The site on this bacterial DUF1330 domain-containing protein posed a problem of mixed chemistry. Its helices and loops presented leucines, alanines and prolines alongside acidic and other polar side chains, so a binder had to cover nonpolar surface while leaving polar groups with partners or access to water.

Target sequence: MPSLNPSPEQLADYVAAMPSGVPILMLNLLRYNAQATYPPGSPHSPCSGREAYARYSRVALTKVQAGGGAVELRAKAHATLIAPPEEEWDDLLLVSYPSKEAFLAMLSDREYQAAAEHRSAALADSRLIGTTRY

Starting minibinder, 92 residues: SSGGGTPEENMAEFRRKAAALKQNYAALLSYLFSQLEQQEVYAQRARNGGKYDEDDVYRKVANSPDWQSLVALVKRRLAELTAELLEDALSK

The structures and binding outcomes described here are all predictions, with no experimental measurement behind them.

At the start, the binder's first helix lay across target Leu11, Ala12, Val15, Leu104 and Leu107 and ran on toward Glu117 and Pro39. Its third helix met the target between Pro8 and Ala16. Each trial edited the binder's running best, initially this design, and was compared with it.

## Trial 1: position 31

With p.Tyr31Ser, the design came out far behind in the prediction. The tyrosine had rested against target Leu11 and Leu107, whereas the serine variant could not be placed reliably. Serine was probably too small and polar to cover those leucines.

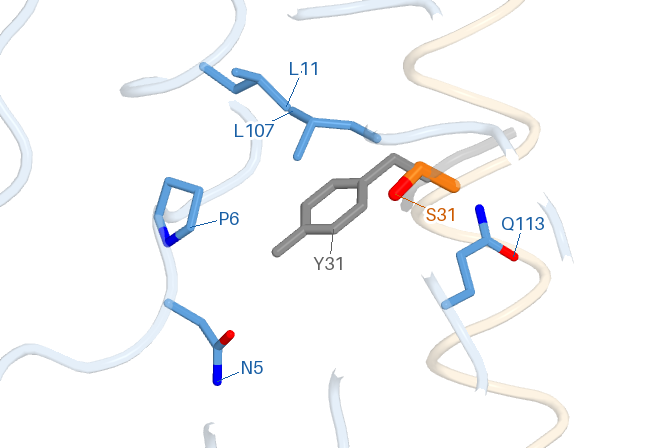
Binder p.Tyr31Ser near target Leu11 and Leu107, with the old side chain gray, the new one orange and target residues blue. Here and below, any dashes link polar atoms that lie close in one sampled model; some don't hold up in repeat predictions, and the text doesn't count them.

## Trial 2: positions 30 and 70

The pair p.Ser30Thr + p.Leu70Arg left predicted binding about level. Thr30 still touched target Ser108 but lacked serine's hydrogen bond to Gln113, and Arg70 met target Pro8 as leucine had. A new salt bridge from binder Arg45 to target Glu117 may have offset the loss.

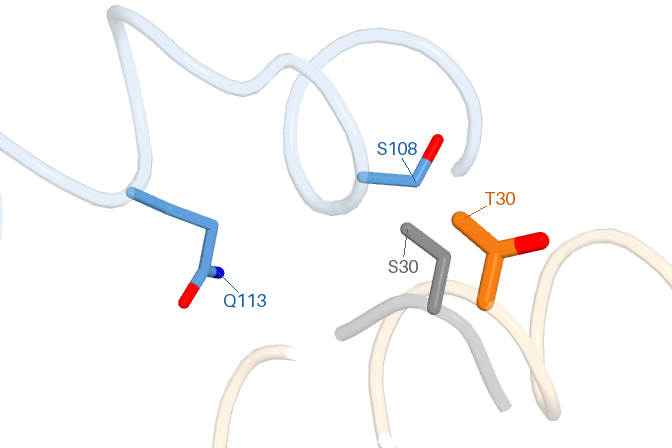
Binder p.Ser30Thr beside target Ser108 and Gln113.

## Trial 3: position 24

The p.Asn24Arg variant was predicted to bind far worse. Asparagine had hydrogen-bonded to target Glu101 and lain against Leu104; with arginine, no dependable pose emerged. Despite the nearby acid, the long side chain may not have fitted.

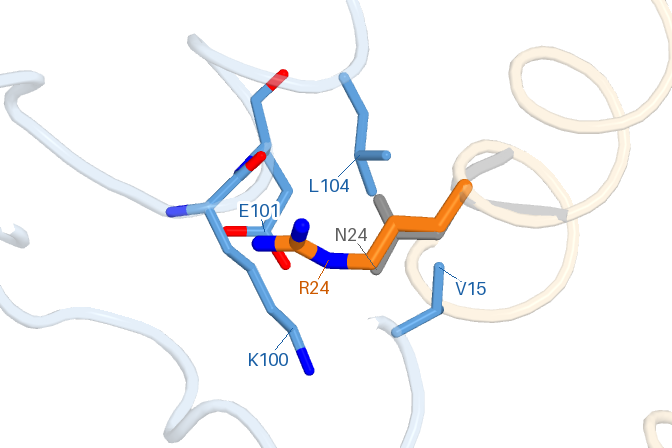
Binder p.Asn24Arg, laid onto the earlier design's pose, near target Lys100, Glu101 and Leu104.

## Trial 4: position 24 again

The edit p.Asn24His underperformed in silico. Histidine preserved the bond to target Glu101 and also reached Val15 and Lys100, while binder Ser30 lost touch with target Ser108. The added contacts did not pay, which, together with the arginine result, suggested a preference for a compact side chain.

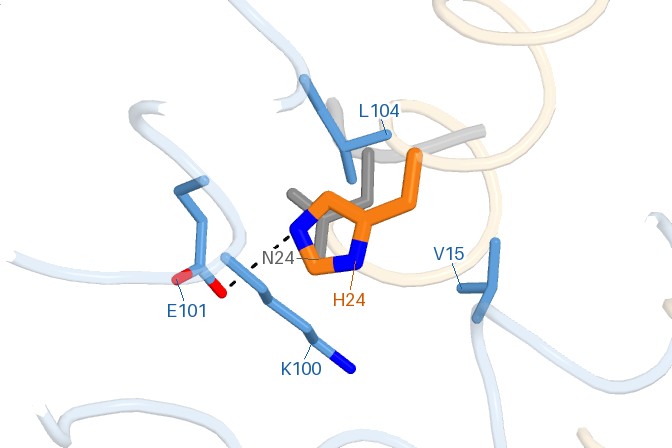
Binder p.Asn24His among target Val15, Lys100, Glu101 and Leu104.

## Trial 5: position 38

After p.Gln38Tyr, the prediction was essentially unchanged. The ring retained glutamine's contact with target Glu117 and added Ala114, but covering this extra surface apparently mattered little.

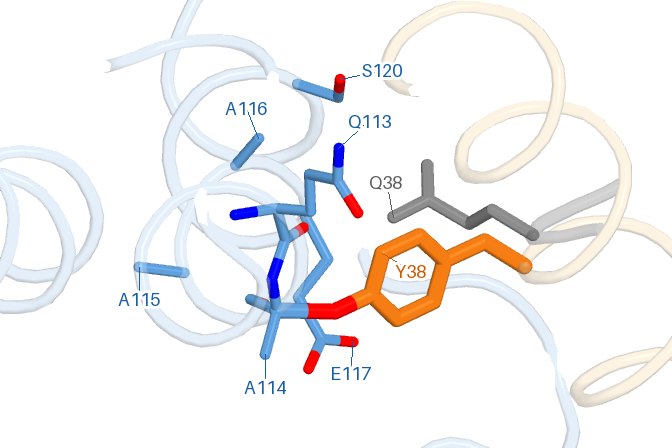
Binder p.Gln38Tyr near target Ala114 and Glu117.

## Trial 6: positions 28 and 38

With p.Leu28Trp + p.Gln38His, the modelled interface deteriorated. Leucine had sat on target Leu11 and Ala12; tryptophan spread over Pro6, Leu11, Phe103, Leu104 and Leu107. His38 met target Ala114 instead of Glu117, and binder Asn24 lost its hydrogen bond to target Glu101. The bulky indole may have displaced its neighbour, although neither edit was tested alone.

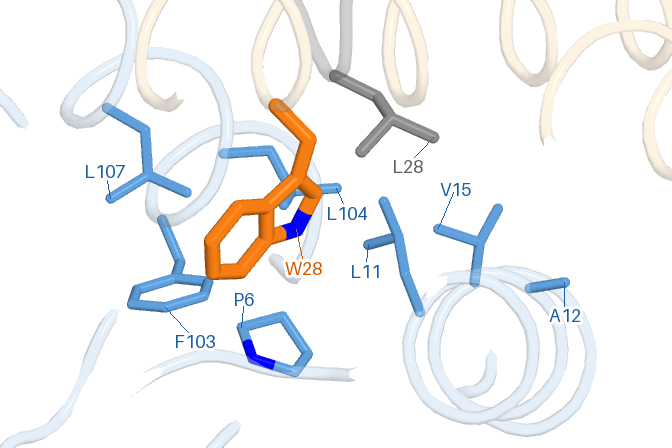
Binder p.Leu28Trp among target Leu11, Phe103, Leu104 and Leu107.

## Trial 7: position 28

The edit p.Leu28Asp fell far behind in the prediction. Leucine's packing against target Leu11 and Ala12 gave way to an uncertain binding arrangement. The likely cause was the cost of stripping water from a carboxylate against nonpolar surface.

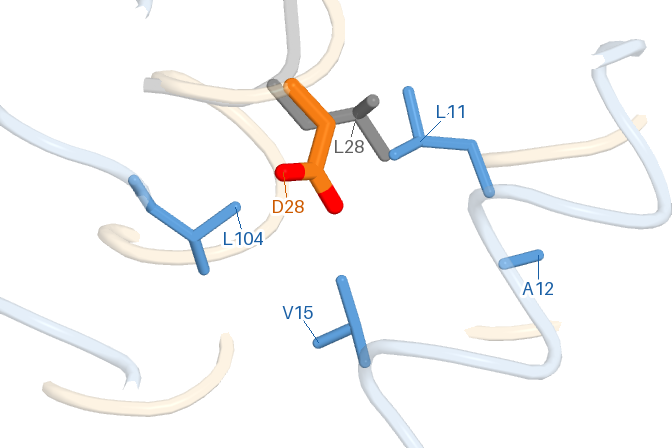
Binder p.Leu28Asp near target Leu11, Ala12, Val15 and Leu104.

## Trial 8: position 42

The p.Tyr42Arg variant underperformed badly in silico. Tyrosine had leaned on target Pro39 and hydrogen-bonded to Glu117. Arginine might in principle have paired with that glutamate, but it yielded no trustworthy complex, so opposite charge was evidently not enough.

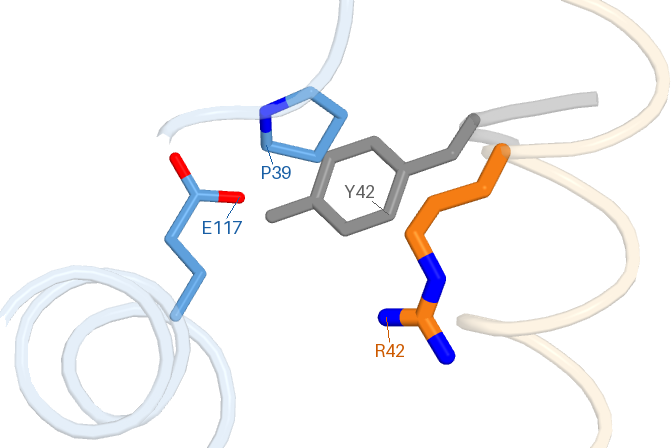
Binder p.Tyr42Arg with target Pro39 and Glu117.

## Trial 9: positions 30 and 35

Combining p.Ser30Asn + p.Gln35Arg gave a design predicted to bind worse. Asn30 only grazed target Ser108 and Gln113, giving up serine's packing and hydrogen bond. Arg35 bonded to the backbone of target Pro6, where glutamine had merely brushed Asn5. Binder Ala27 and Leu73 also came away from target Leu104 and Pro8, respectively. The losses may have outweighed the gains, but neither edit could be singled out.

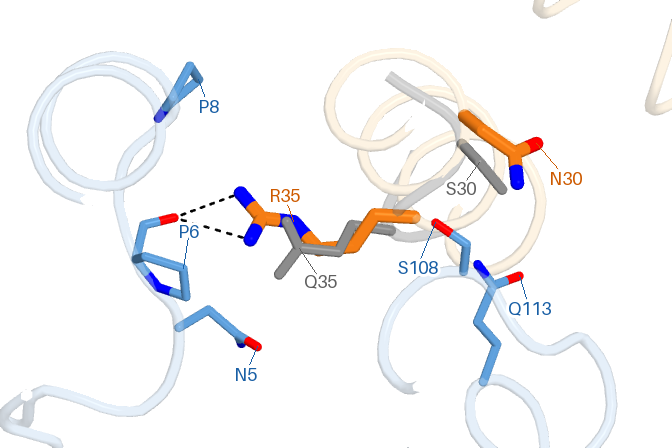
Binder p.Ser30Asn + p.Gln35Arg near target Asn5, Pro6, Ser108 and Gln113.

## Trial 10: position 45

With p.Arg45Ile, the design came out behind in the prediction. Arginine had skimmed target Pro40, Gly41 and Pro43, and isoleucine scarcely reached Gly41. Such faint contacts did not explain the decline.

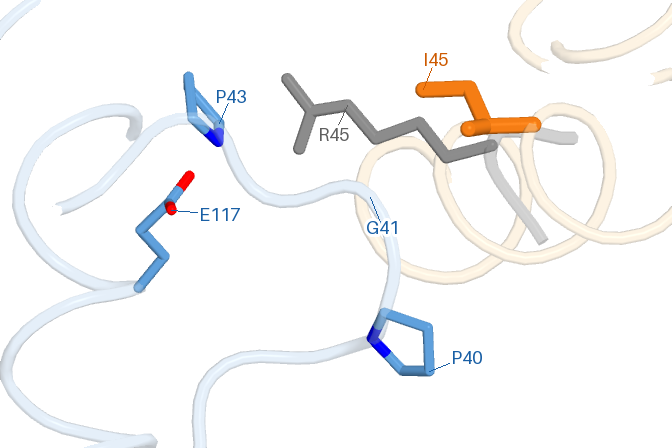
Binder p.Arg45Ile beside target Pro40, Gly41 and Pro43.

## Trial 11: positions 31 and 45

Under p.Tyr31Val + p.Arg45Val, the modelled interface deteriorated sharply. The ring against target Leu11 and Leu107 was gone, as was the arginine by the Pro40 loop, and no convincing pose remained. This agreed with the earlier results at both positions without separating their effects. The starting design was still the running best.

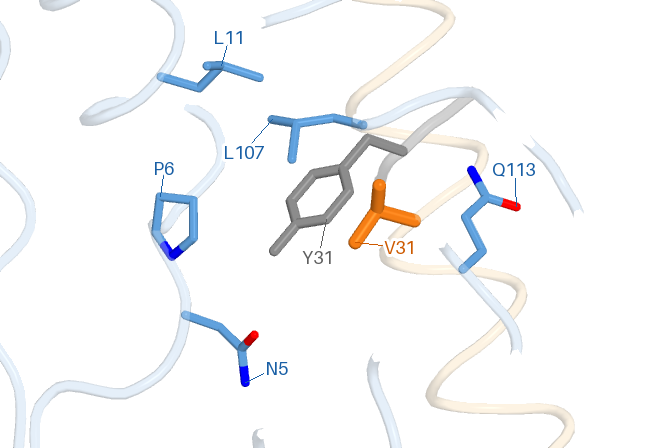
Binder p.Tyr31Val near target Pro6, Leu11 and Leu107.

## Trial 12: position 27

The p.Ala27Asn variant outperformed the running best in silico and replaced it. Asparagine held alanine's contact with target Leu104 and extended to Ser108. A small amide plausibly suited this boundary between a nonpolar side chain and a hydroxyl.

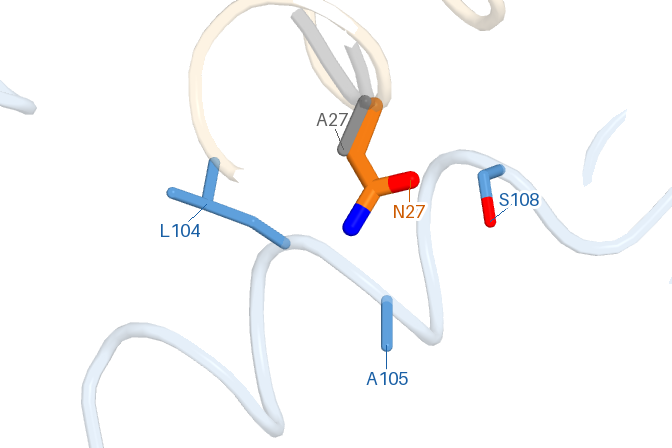
Binder p.Ala27Asn with target Leu104, Ala105 and Ser108.

## Trial 13: position 38

Introducing p.Gln38Arg made no appreciable difference to predicted binding, and it was not retained. Arginine lay against target Glu117, like glutamine, and added a salt bridge to it. Surface ion pairs often barely repay their desolvation, which may have applied here.

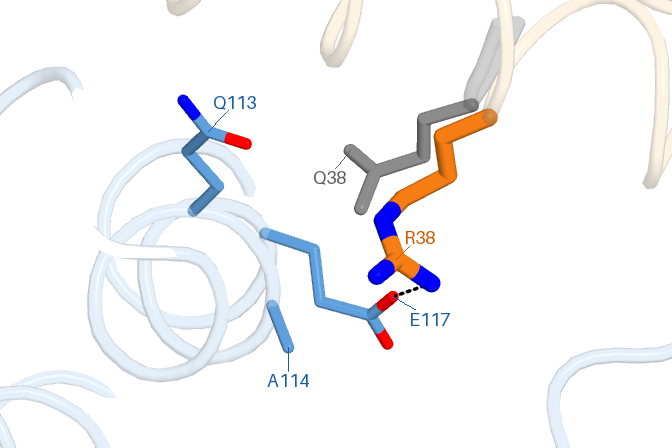
Binder p.Gln38Arg near target Gln113, Ala114 and Glu117.

## Trial 14: position 74

With p.Val74Phe, the modelled interface improved, and the edit was carried forward alongside Asn27. Valine, on the third helix, had made no consistent target contact; phenylalanine reached Pro8. Aromatic faces sit well on proline rings, so it probably filled a useful gap. Farther off, binder Glu37 gained a salt bridge to target Arg110, and new hydrogen bonds joined the binder's Ser30 backbone to target Gln113 and binder Tyr42 to target Ser42.

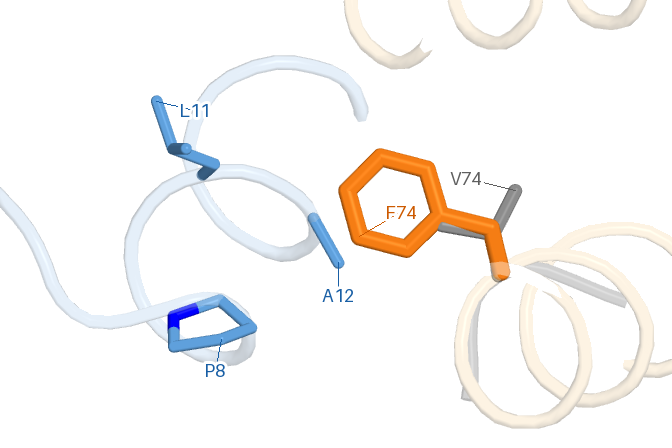
Binder p.Val74Phe beside target Pro8, Leu11 and Ala12.

## Trial 15: position 20

The edit p.Ala20Gln roughly tied with the running best in the prediction and was left out. Glutamine settled against target Glu101, which alanine had hardly reached, but this peripheral contact seemed to add little.

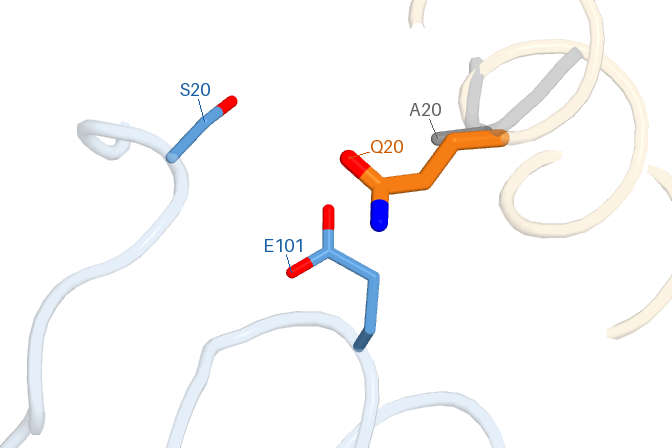
Binder p.Ala20Gln near target Ser20 and Glu101.

## Trial 16: positions 42 and 70

The pair p.Tyr42Asn + p.Leu70Ala came out ahead in the prediction, and both edits entered the running best. Asn42 stayed on target Pro39 but gave up tyrosine's hydrogen bonds to Ser42 and Glu117; Ala70 still met target Pro8. Binder Asn27 gained a hydrogen bond to target Ser108, and binder Tyr31 picked up target Pro6 and regained Leu11. Binder Tyr25 lost its bond to the target's Ala12 backbone. The smaller side chains may have let the helices reseat, though neither edit could be credited alone.

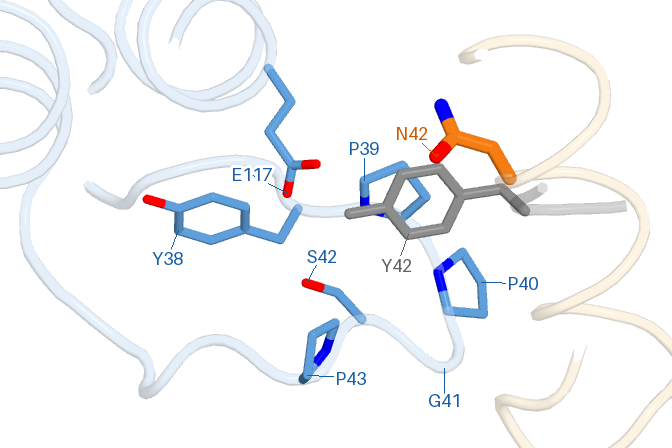
Binder p.Tyr42Asn near target Pro39, Ser42 and Glu117.

## Trial 17: position 31

The p.Tyr31Phe variant was predicted to bind about equally well, so tyrosine stayed. Phenylalanine covered the same target Pro6, Leu11 and Leu107, although binder Glu37 lost its salt bridge to target Arg110. Set beside the serine and valine variants, this suggested that the ring mattered and the hydroxyl was dispensable.

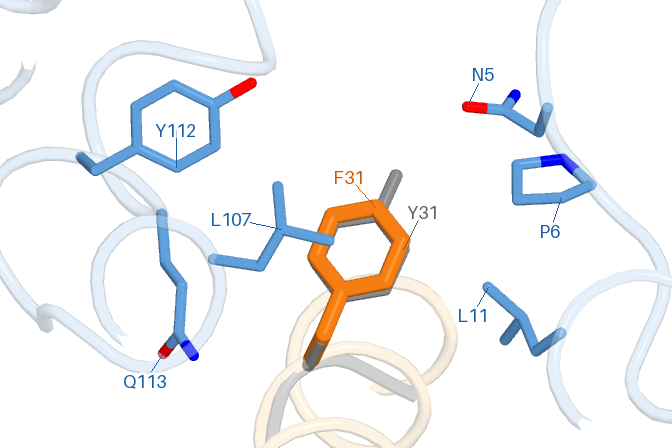
Binder p.Tyr31Phe among target Pro6, Leu11 and Leu107.

## The resulting design

The overall best carried p.Ala27Asn + p.Tyr42Asn + p.Leu70Ala + p.Val74Phe. Its interface was confidently modelled, and it was predicted to bind far better than the start.

Final sequence: SSGGGTPEENMAEFRRKAAALKQNYANLLSYLFSQLEQQEVNAQRARNGGKYDEDDVYRKVANSPDWQSAVALFKRRLAELTAELLEDALSK

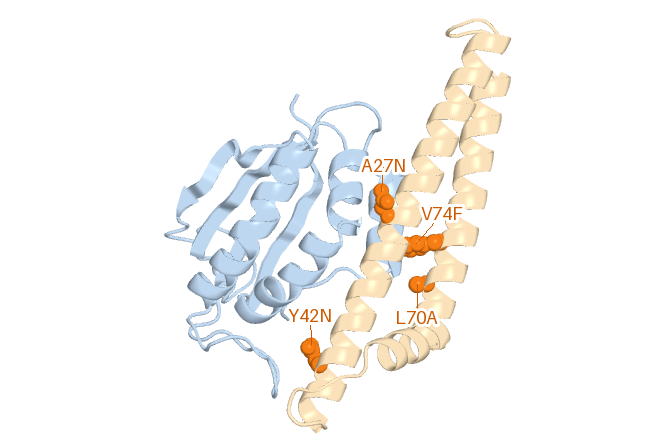
The final complex, with the target pale blue, the binder pale orange and side chains differing from the start as orange spheres.

## What the target wanted

The predictions favored a nonpolar centre on the binder's first helix: an aromatic ring at 31 over target Pro6, Leu11 and Leu107, and leucine at 28 against target Leu11, Val15 and Leu104. Around it they favored compact hydrogen-bonding residues, with binder Asn24, Asn27 and Ser30 facing target Glu101, Ser108 and Gln113, respectively. On the third helix, Phe74 was preferred to valine beside target Pro8. Binder Asn42 and Ala70 were supported only as a pair, and Arg45 was worth keeping for reasons the contacts left unclear.

The computed results argued against removing the binder's ring at 31, placing aspartate at 28, enlarging 24 or putting arginine at 42, and less clearly against tryptophan at 28. Extra contacts from binder positions 20 and 38, even a salt bridge, brought no clear predicted gain.